# Reading the interface of a minibinder for an SRPBCC family protein

Target, an SRPBCC family protein: MKAATLLPLALATGVVSAGQPIAMAQTTALPAHVSNSFQFVVPTPLSRASALFGPEGERCWAGKHWKPEFVHPQPAEDVQGAVFTVQHGPHKSVWVNTVFDRVGGRMQYVSFIPDALVFTVEVRLSVLAPSSTKVEVTYVRTALDVAANEDVLAMGKQDAESGPEWQRSIEECLAAERKAAKQ

Starting binder, 65 residues: MELTEEQQERIKELIRKFLKSGGEDSEAAFSSFVEYLRKVFDEHGETPTIGDINYIFFVFPQFLN

Folding the sequences together gives this model.
Amino acid sequence: MKAATLLPLALATGVVSAGQPIAMAQTTALPAHVSNSFQFVVPTPLSRASALFGPEGERCWAGKHWKPEFVHPQPAEDVQGAVFTVQHGPHKSVWVNTVFDRVGGRMQYVSFIPDALVFTVEVRLSVLAPSSTKVEVTYVRTALDVAANEDVLAMGKQDAESGPEWQRSIEECLAAERKAAKQ
Amino acid sequence: MELTEEQQERIKELIRKFLKSGGEDSEAAFSSFVEYLRKVFDEHGETPTIGDINYIFFVFPQFLN
């Protein structure tokens, strides 16, 4: 259980003066609830972009640490009603694909770590041009216990800054696909 | 990929600086963290994805304890 704490080491060690620790775990009396959005543009049609926002479609751009394990369906497929888990050290998150509308350009997931936190992520796609799609991402994160408040706040702070790295990761995936197609 | 103890401590410091940052300083602080990760990954012939950044931000420190 060494890694069972929900508090980031950076918050615990670097925030307060030596004279009066603020008890970083308890900056609020209520469970934290935060919402953050970001947006970017990707150089591909909406029909292609719509496949990128599920655990199977994210393989080319989410990286080696994204290791979803599907419970349903088998074999794994990005569909509404899919259920998968992701291992984060000693913690396992449960994910439900709640919306997977490729035609309308809307994807939504609920994810939770029992007794700790829950969040939703929603992706909305819109056509900017025949080969250009706008992507809007919204995270809503809620602590299920005030002990998770610092983690929820840290996750929300990172969410707000994530757009450029999402864009860059996806663009690299799309560029590699175009390079492979020219062979 | 194996991180040196110096790299691990620098990563923790950059994450701490970002979490302590406020307002307009948060973008610059996060960019500094990402740029350092790019440098570290480049030494191993790799480029970090958003998934790698998320892993290092939230999961990796828990394993280093």

The target site includes a helical stretch from D151 to E172, rich in charged and polar side chains, a patch from W61 to H65, and a strand-and-loop segment from Q87 to H91. The binder meets it with three helices and their connecting loops. All structures and outcomes described here are computed, and none has been measured.

Mutations are always in the binder. Each trial is compared with the parent, the best design up to that point.

## Trial 1

What does K20->N do in helix 1?

Result: The mutation is predicted to be tolerated, and the parent stays. The pose shifts, but neither lysine nor asparagine keeps a contact with the target, which may be why the lost charge matters little.

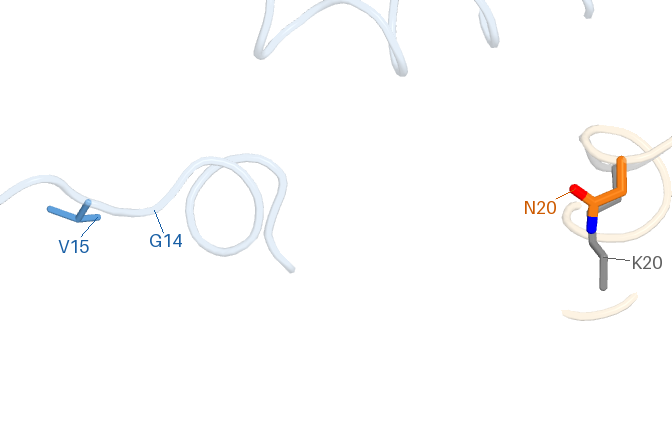
K20->N near target G14 and V15, with the old side chain gray, the new one orange and target residues blue. In every panel, a dashed line is a polar contact in that particular model; the text goes by what most predictions agree on, which may be fewer bonds.

## Trial 2

How does the binder fare with S26->E + F63->I?

Result: The calculation disfavors the pair, so it is dropped. In helix 2, binder S26 hydrogen-bonds to target K157. In the shifted pose, glutamate rests against that lysine and forms a salt bridge, but also brings its negative charge close to target E161. In helix 3, isoleucine loses the contact that binder F63 makes with target G89. Repulsion, lost packing or both could be responsible.

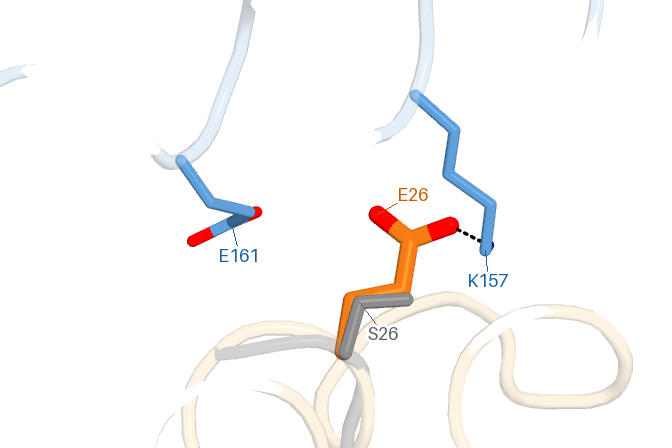
S26->E beside target K157 and E161, with the old binder laid onto the new pose.

## Trial 3

What follows when F57->Y adds a hydroxyl in helix 3?

Result: The calculation is indifferent, and the parent is kept. Phenylalanine lies against target Q158. As the pose shifts, tyrosine retains that contact, touches target A154 and hydrogen-bonds to its backbone. The new bond may only repay the cost of taking the hydroxyl out of water.

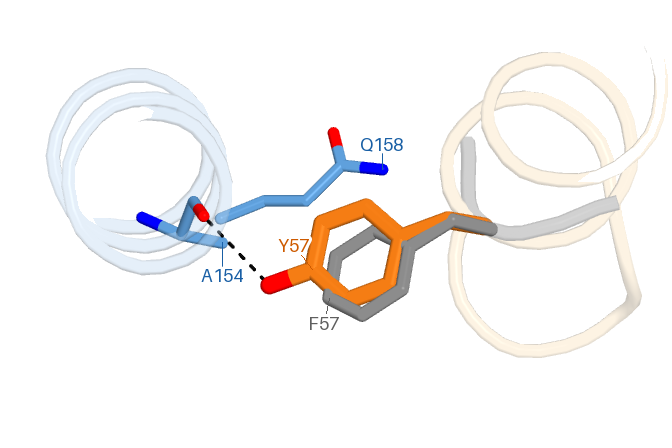
F57->Y with target A154 and Q158.

## Trial 4

What is the effect of E27->S + T49->K?

Result: This pair is strongly favored by the calculation and becomes the parent. In helix 2, binder E27 only grazes target E161, another acid, whereas serine hydrogen-bonds to it. In the loop before helix 3, binder T49 touches target W61 and G63 and hydrogen-bonds to the backbone of target A62. Lysine gives up that bond, lies along target W61, A62, G63 and S169, and forms a salt bridge with target E172.

The pose shifts, and binder D52 gains packing against target G63 and hydrogen bonds to the backbone of target K64 and H65. Both mutations make the binder less negative, which plausibly suits the target's nearby glutamates, but this trial cannot divide the credit.

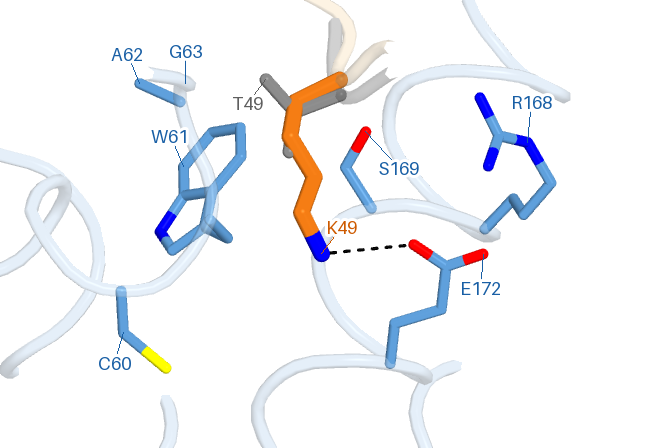
T49->K among target W61, A62, G63, S169 and E172.

## Trial 5

Does S32->E in helix 2 change the prediction?

Result: The added acid is predicted to be tolerated, without displacing the parent. Although the pose moves, neither side chain has a lasting contact with the target, so the charge probably lies outside the interface.

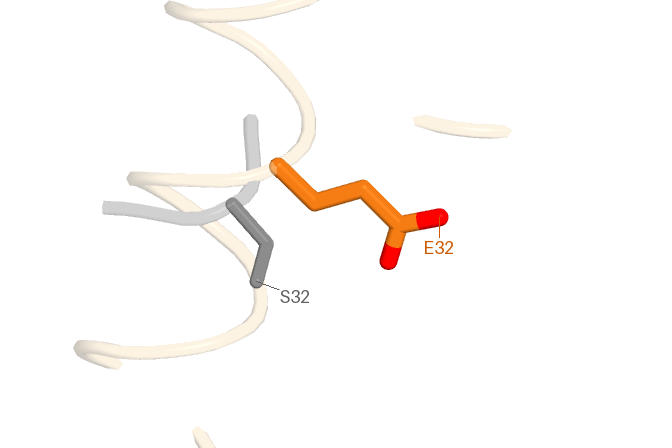
S32->E, with no target residue near enough to draw.

## Trial 6

What happens when Y55->F + F57->Y swaps two aromatics in helix 3?

Result: The swap is neutral in the calculation and is not carried forward. Either ring at binder position 55 sits against target H65. The pose shifts, and binder Y57 again adds packing and a backbone hydrogen bond at target A154 while staying against target Q158. The hydroxyls seem to make little net difference.

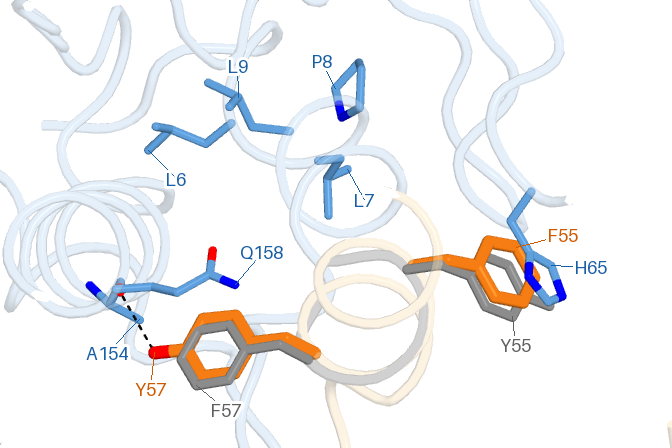
Y55->F + F57->Y, with target residues including H65, A154 and Q158.

## Trial 7

How does P61->L, late in helix 3, compare with the parent?

Result: Leucine is predicted to be advantageous, and this variant is the new parent. Proline has no stable contact with the target, while leucine packs against target D151 and A154. The pose adjusts, and binder F58 gains a contact with target H88. The longer nonpolar side chain probably extends the packed surface, and replacing proline may also steady the helix.

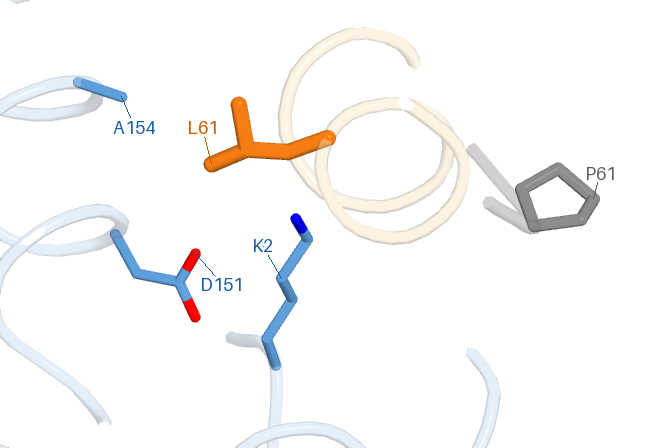
P61->L near target K2, D151 and A154, with the old binder laid onto the new pose.

## Trial 8

What does Y55->F do on its own?

Result: The calculation has no preference, so tyrosine stays. Both rings rest against target H65, suggesting that this contact does not need the hydroxyl.

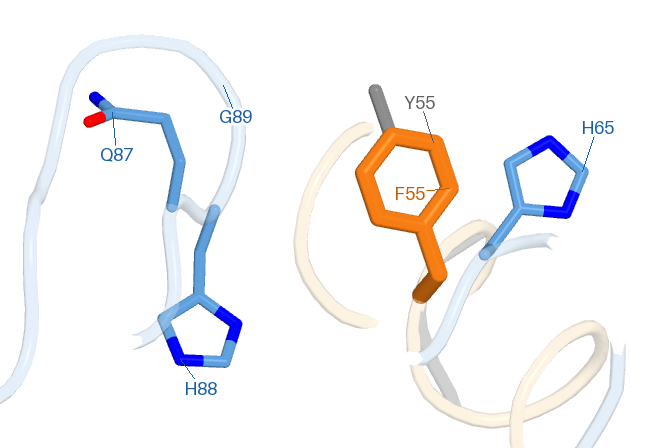
Y55->F with target H65, Q87, H88 and G89.

## Trial 9

What comes of N54->S in helix 3?

Result: Serine is predicted to be tolerated, and the parent is unchanged. Binder N54 hydrogen-bonds to target Q158, which the shorter serine hardly reaches. That bond apparently adds little, perhaps because water can replace it.

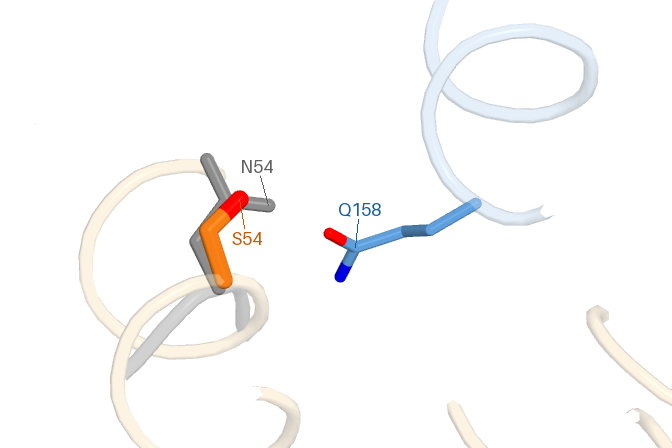
N54->S beside target Q158.

## Trial 10

How does the start of helix 3 respond to I50->K + D52->E?

Result: The pair is predicted to be severely damaging and is discarded. In the parent, binder I50 nestles against target W61, E165 and W166, and its backbone hydrogen-bonds to target S169. Binder D52 touches target G63 and hydrogen-bonds to target H65 and the backbone of target K64 and H65.

The variant cannot be placed reliably, so its contacts are unknown. A charge may be unwelcome against the tryptophans, and a longer acid may misalign the hydrogen bonds, but neither effect is isolated.

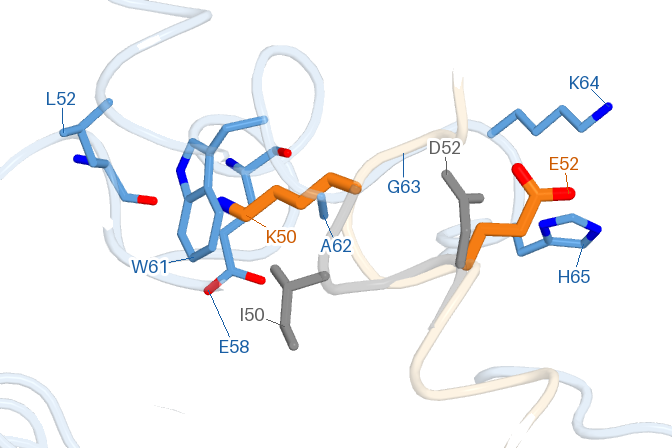
I50->K + D52->E laid onto the parent's pose, near target W61 through H65.

## Trial 11

What does R38->P do in helix 2?

Result: Proline is disfavored by the calculation, and arginine remains. Binder R38 forms a salt bridge with target E165 and lies against target R168 despite their like charges. Proline keeps neither contact. Binder V34 also loses its packing against target E165, and binder E46 its salt bridge to target K64, although binder T47 now touches target R168. The lost charge pairs and a distorted helix are both plausible causes.

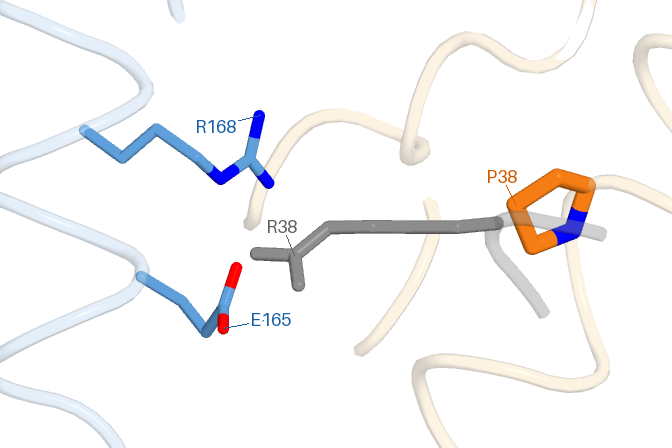
R38->P with target E165 and R168.

## Trial 12

Where does S21->W + D52->Q leave the design?

Result: The calculation strongly disfavors it, and the parent stands. Binder S21, in a loop, hydrogen-bonds through its backbone to target K157, while binder D52 engages target G63 through H65. No dependable pose emerges for the variant. Tryptophan may crowd the binder loop, or the longer, neutral glutamine may fail to reproduce aspartate's bonds. Trial 10 also replaces binder D52, which casts suspicion on that change without proving it responsible.

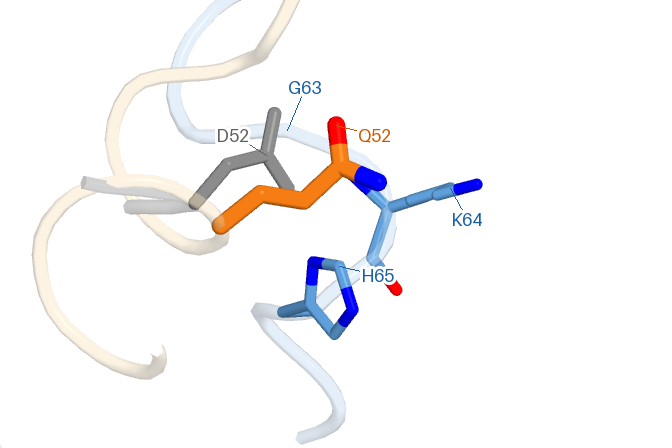
D52->Q laid onto the parent's pose, beside target G63, K64 and H65.

## Trial 13

Does the different branching of L19->I matter in helix 1?

Result: Isoleucine is predicted to be tolerated but is not adopted. Both side chains pack against target A154, so either nonpolar shape appears to serve.

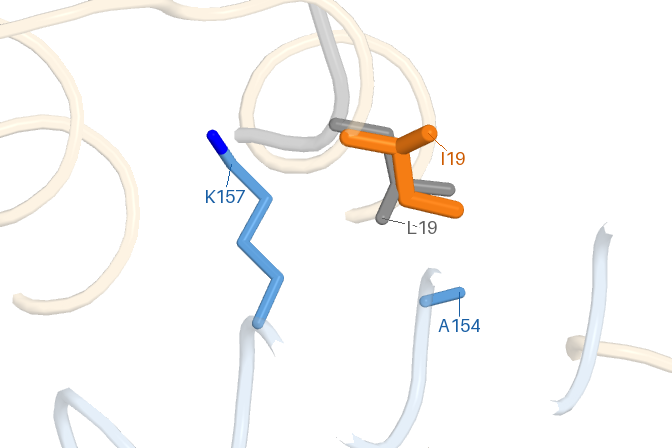
L19->I near target A154 and K157.

## Trial 14

What is the outcome of V59->N + Q62->S in helix 3?

Result: The pair is neither favored nor disfavored by the calculation, leaving the parent in place. Binder V59 just brushes target G89, and asparagine finds no regular partner. Binder Q62 skims target K2, P90 and H91, while serine lightly touches target D151. Binder L61 gains packing against target M155. The replaced contacts are marginal, which probably explains the lack of effect.

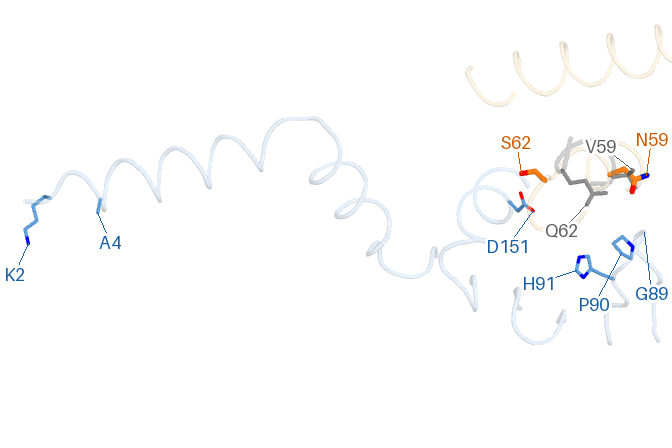
V59->N + Q62->S with target K2, G89, P90, H91 and D151.

## Trial 15

What happens when K49->A shortens the side chain in the loop before helix 3?

Result: Alanine is predicted to be tolerated, and the parent keeps lysine. Alanine touches only target A62, giving up target W61, G63 and S169 and the salt bridge to target E172. Those contacts therefore seem dispensable. The gain in trial 4 may owe more to E27->S, or to removing threonine, than to the lysine itself.

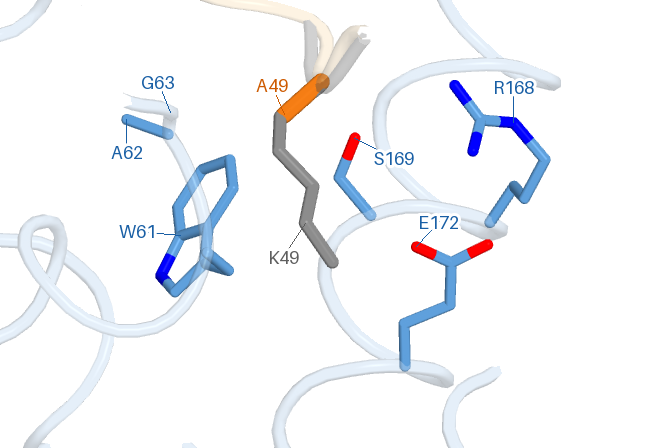
K49->A among target W61, A62, G63, S169 and E172.

## The best design

The best design carries E27->S + T49->K + P61->L. The calculation strongly favors it over the start, and its interface is predicted with confidence.

Final sequence: MELTEEQQERIKELIRKFLKSGGEDSSAAFSSFVEYLRKVFDEHGETPKIGDINYIFFVFLQFLN

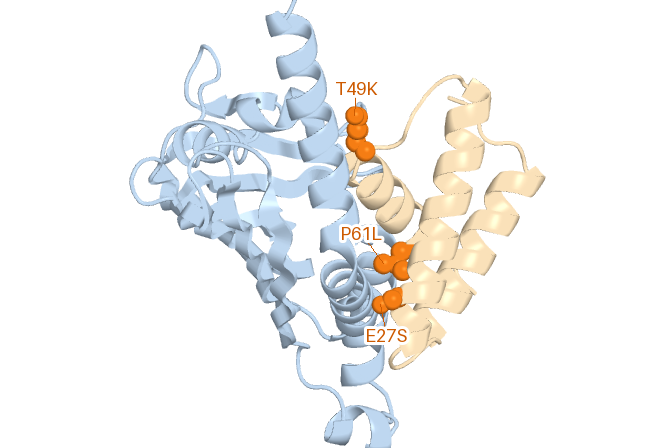
The whole final complex, with the target pale blue, the binder pale orange and the side chains from E27->S + T49->K + P61->L as orange spheres.

## What this target wants from a binder

The predictions favor keeping the start of binder helix 3 intact, with nonpolar I50 against the target's tryptophans and the short acid D52 bonded to the target loop at K64 and H65. The evidence for both comes from paired mutations.

Along the target's helical stretch, they favor binder R38 opposite target E165 and a leucine at binder position 61 against target D151 and A154. Small polar side chains appear to suit binder positions 26 and 27, near target K157 and E161. Binder F18, F30 and F58 supply further modelled packing, though no trial tests them.

There is predicted latitude elsewhere in the binder: phenylalanine or tyrosine at 55 and 57, leucine or isoleucine at 19, asparagine or serine at 54, and lysine or alanine at 49. The substitutions tried at 20, 32, 59 and 62 also change little.

The predictions argue against proline at binder position 38. With less certainty about the individual causes, they also argue against acids near target E161 and, in the binder, a charge at 50, a longer side chain at 52, a bulky one at 21, or losing the ring at 63.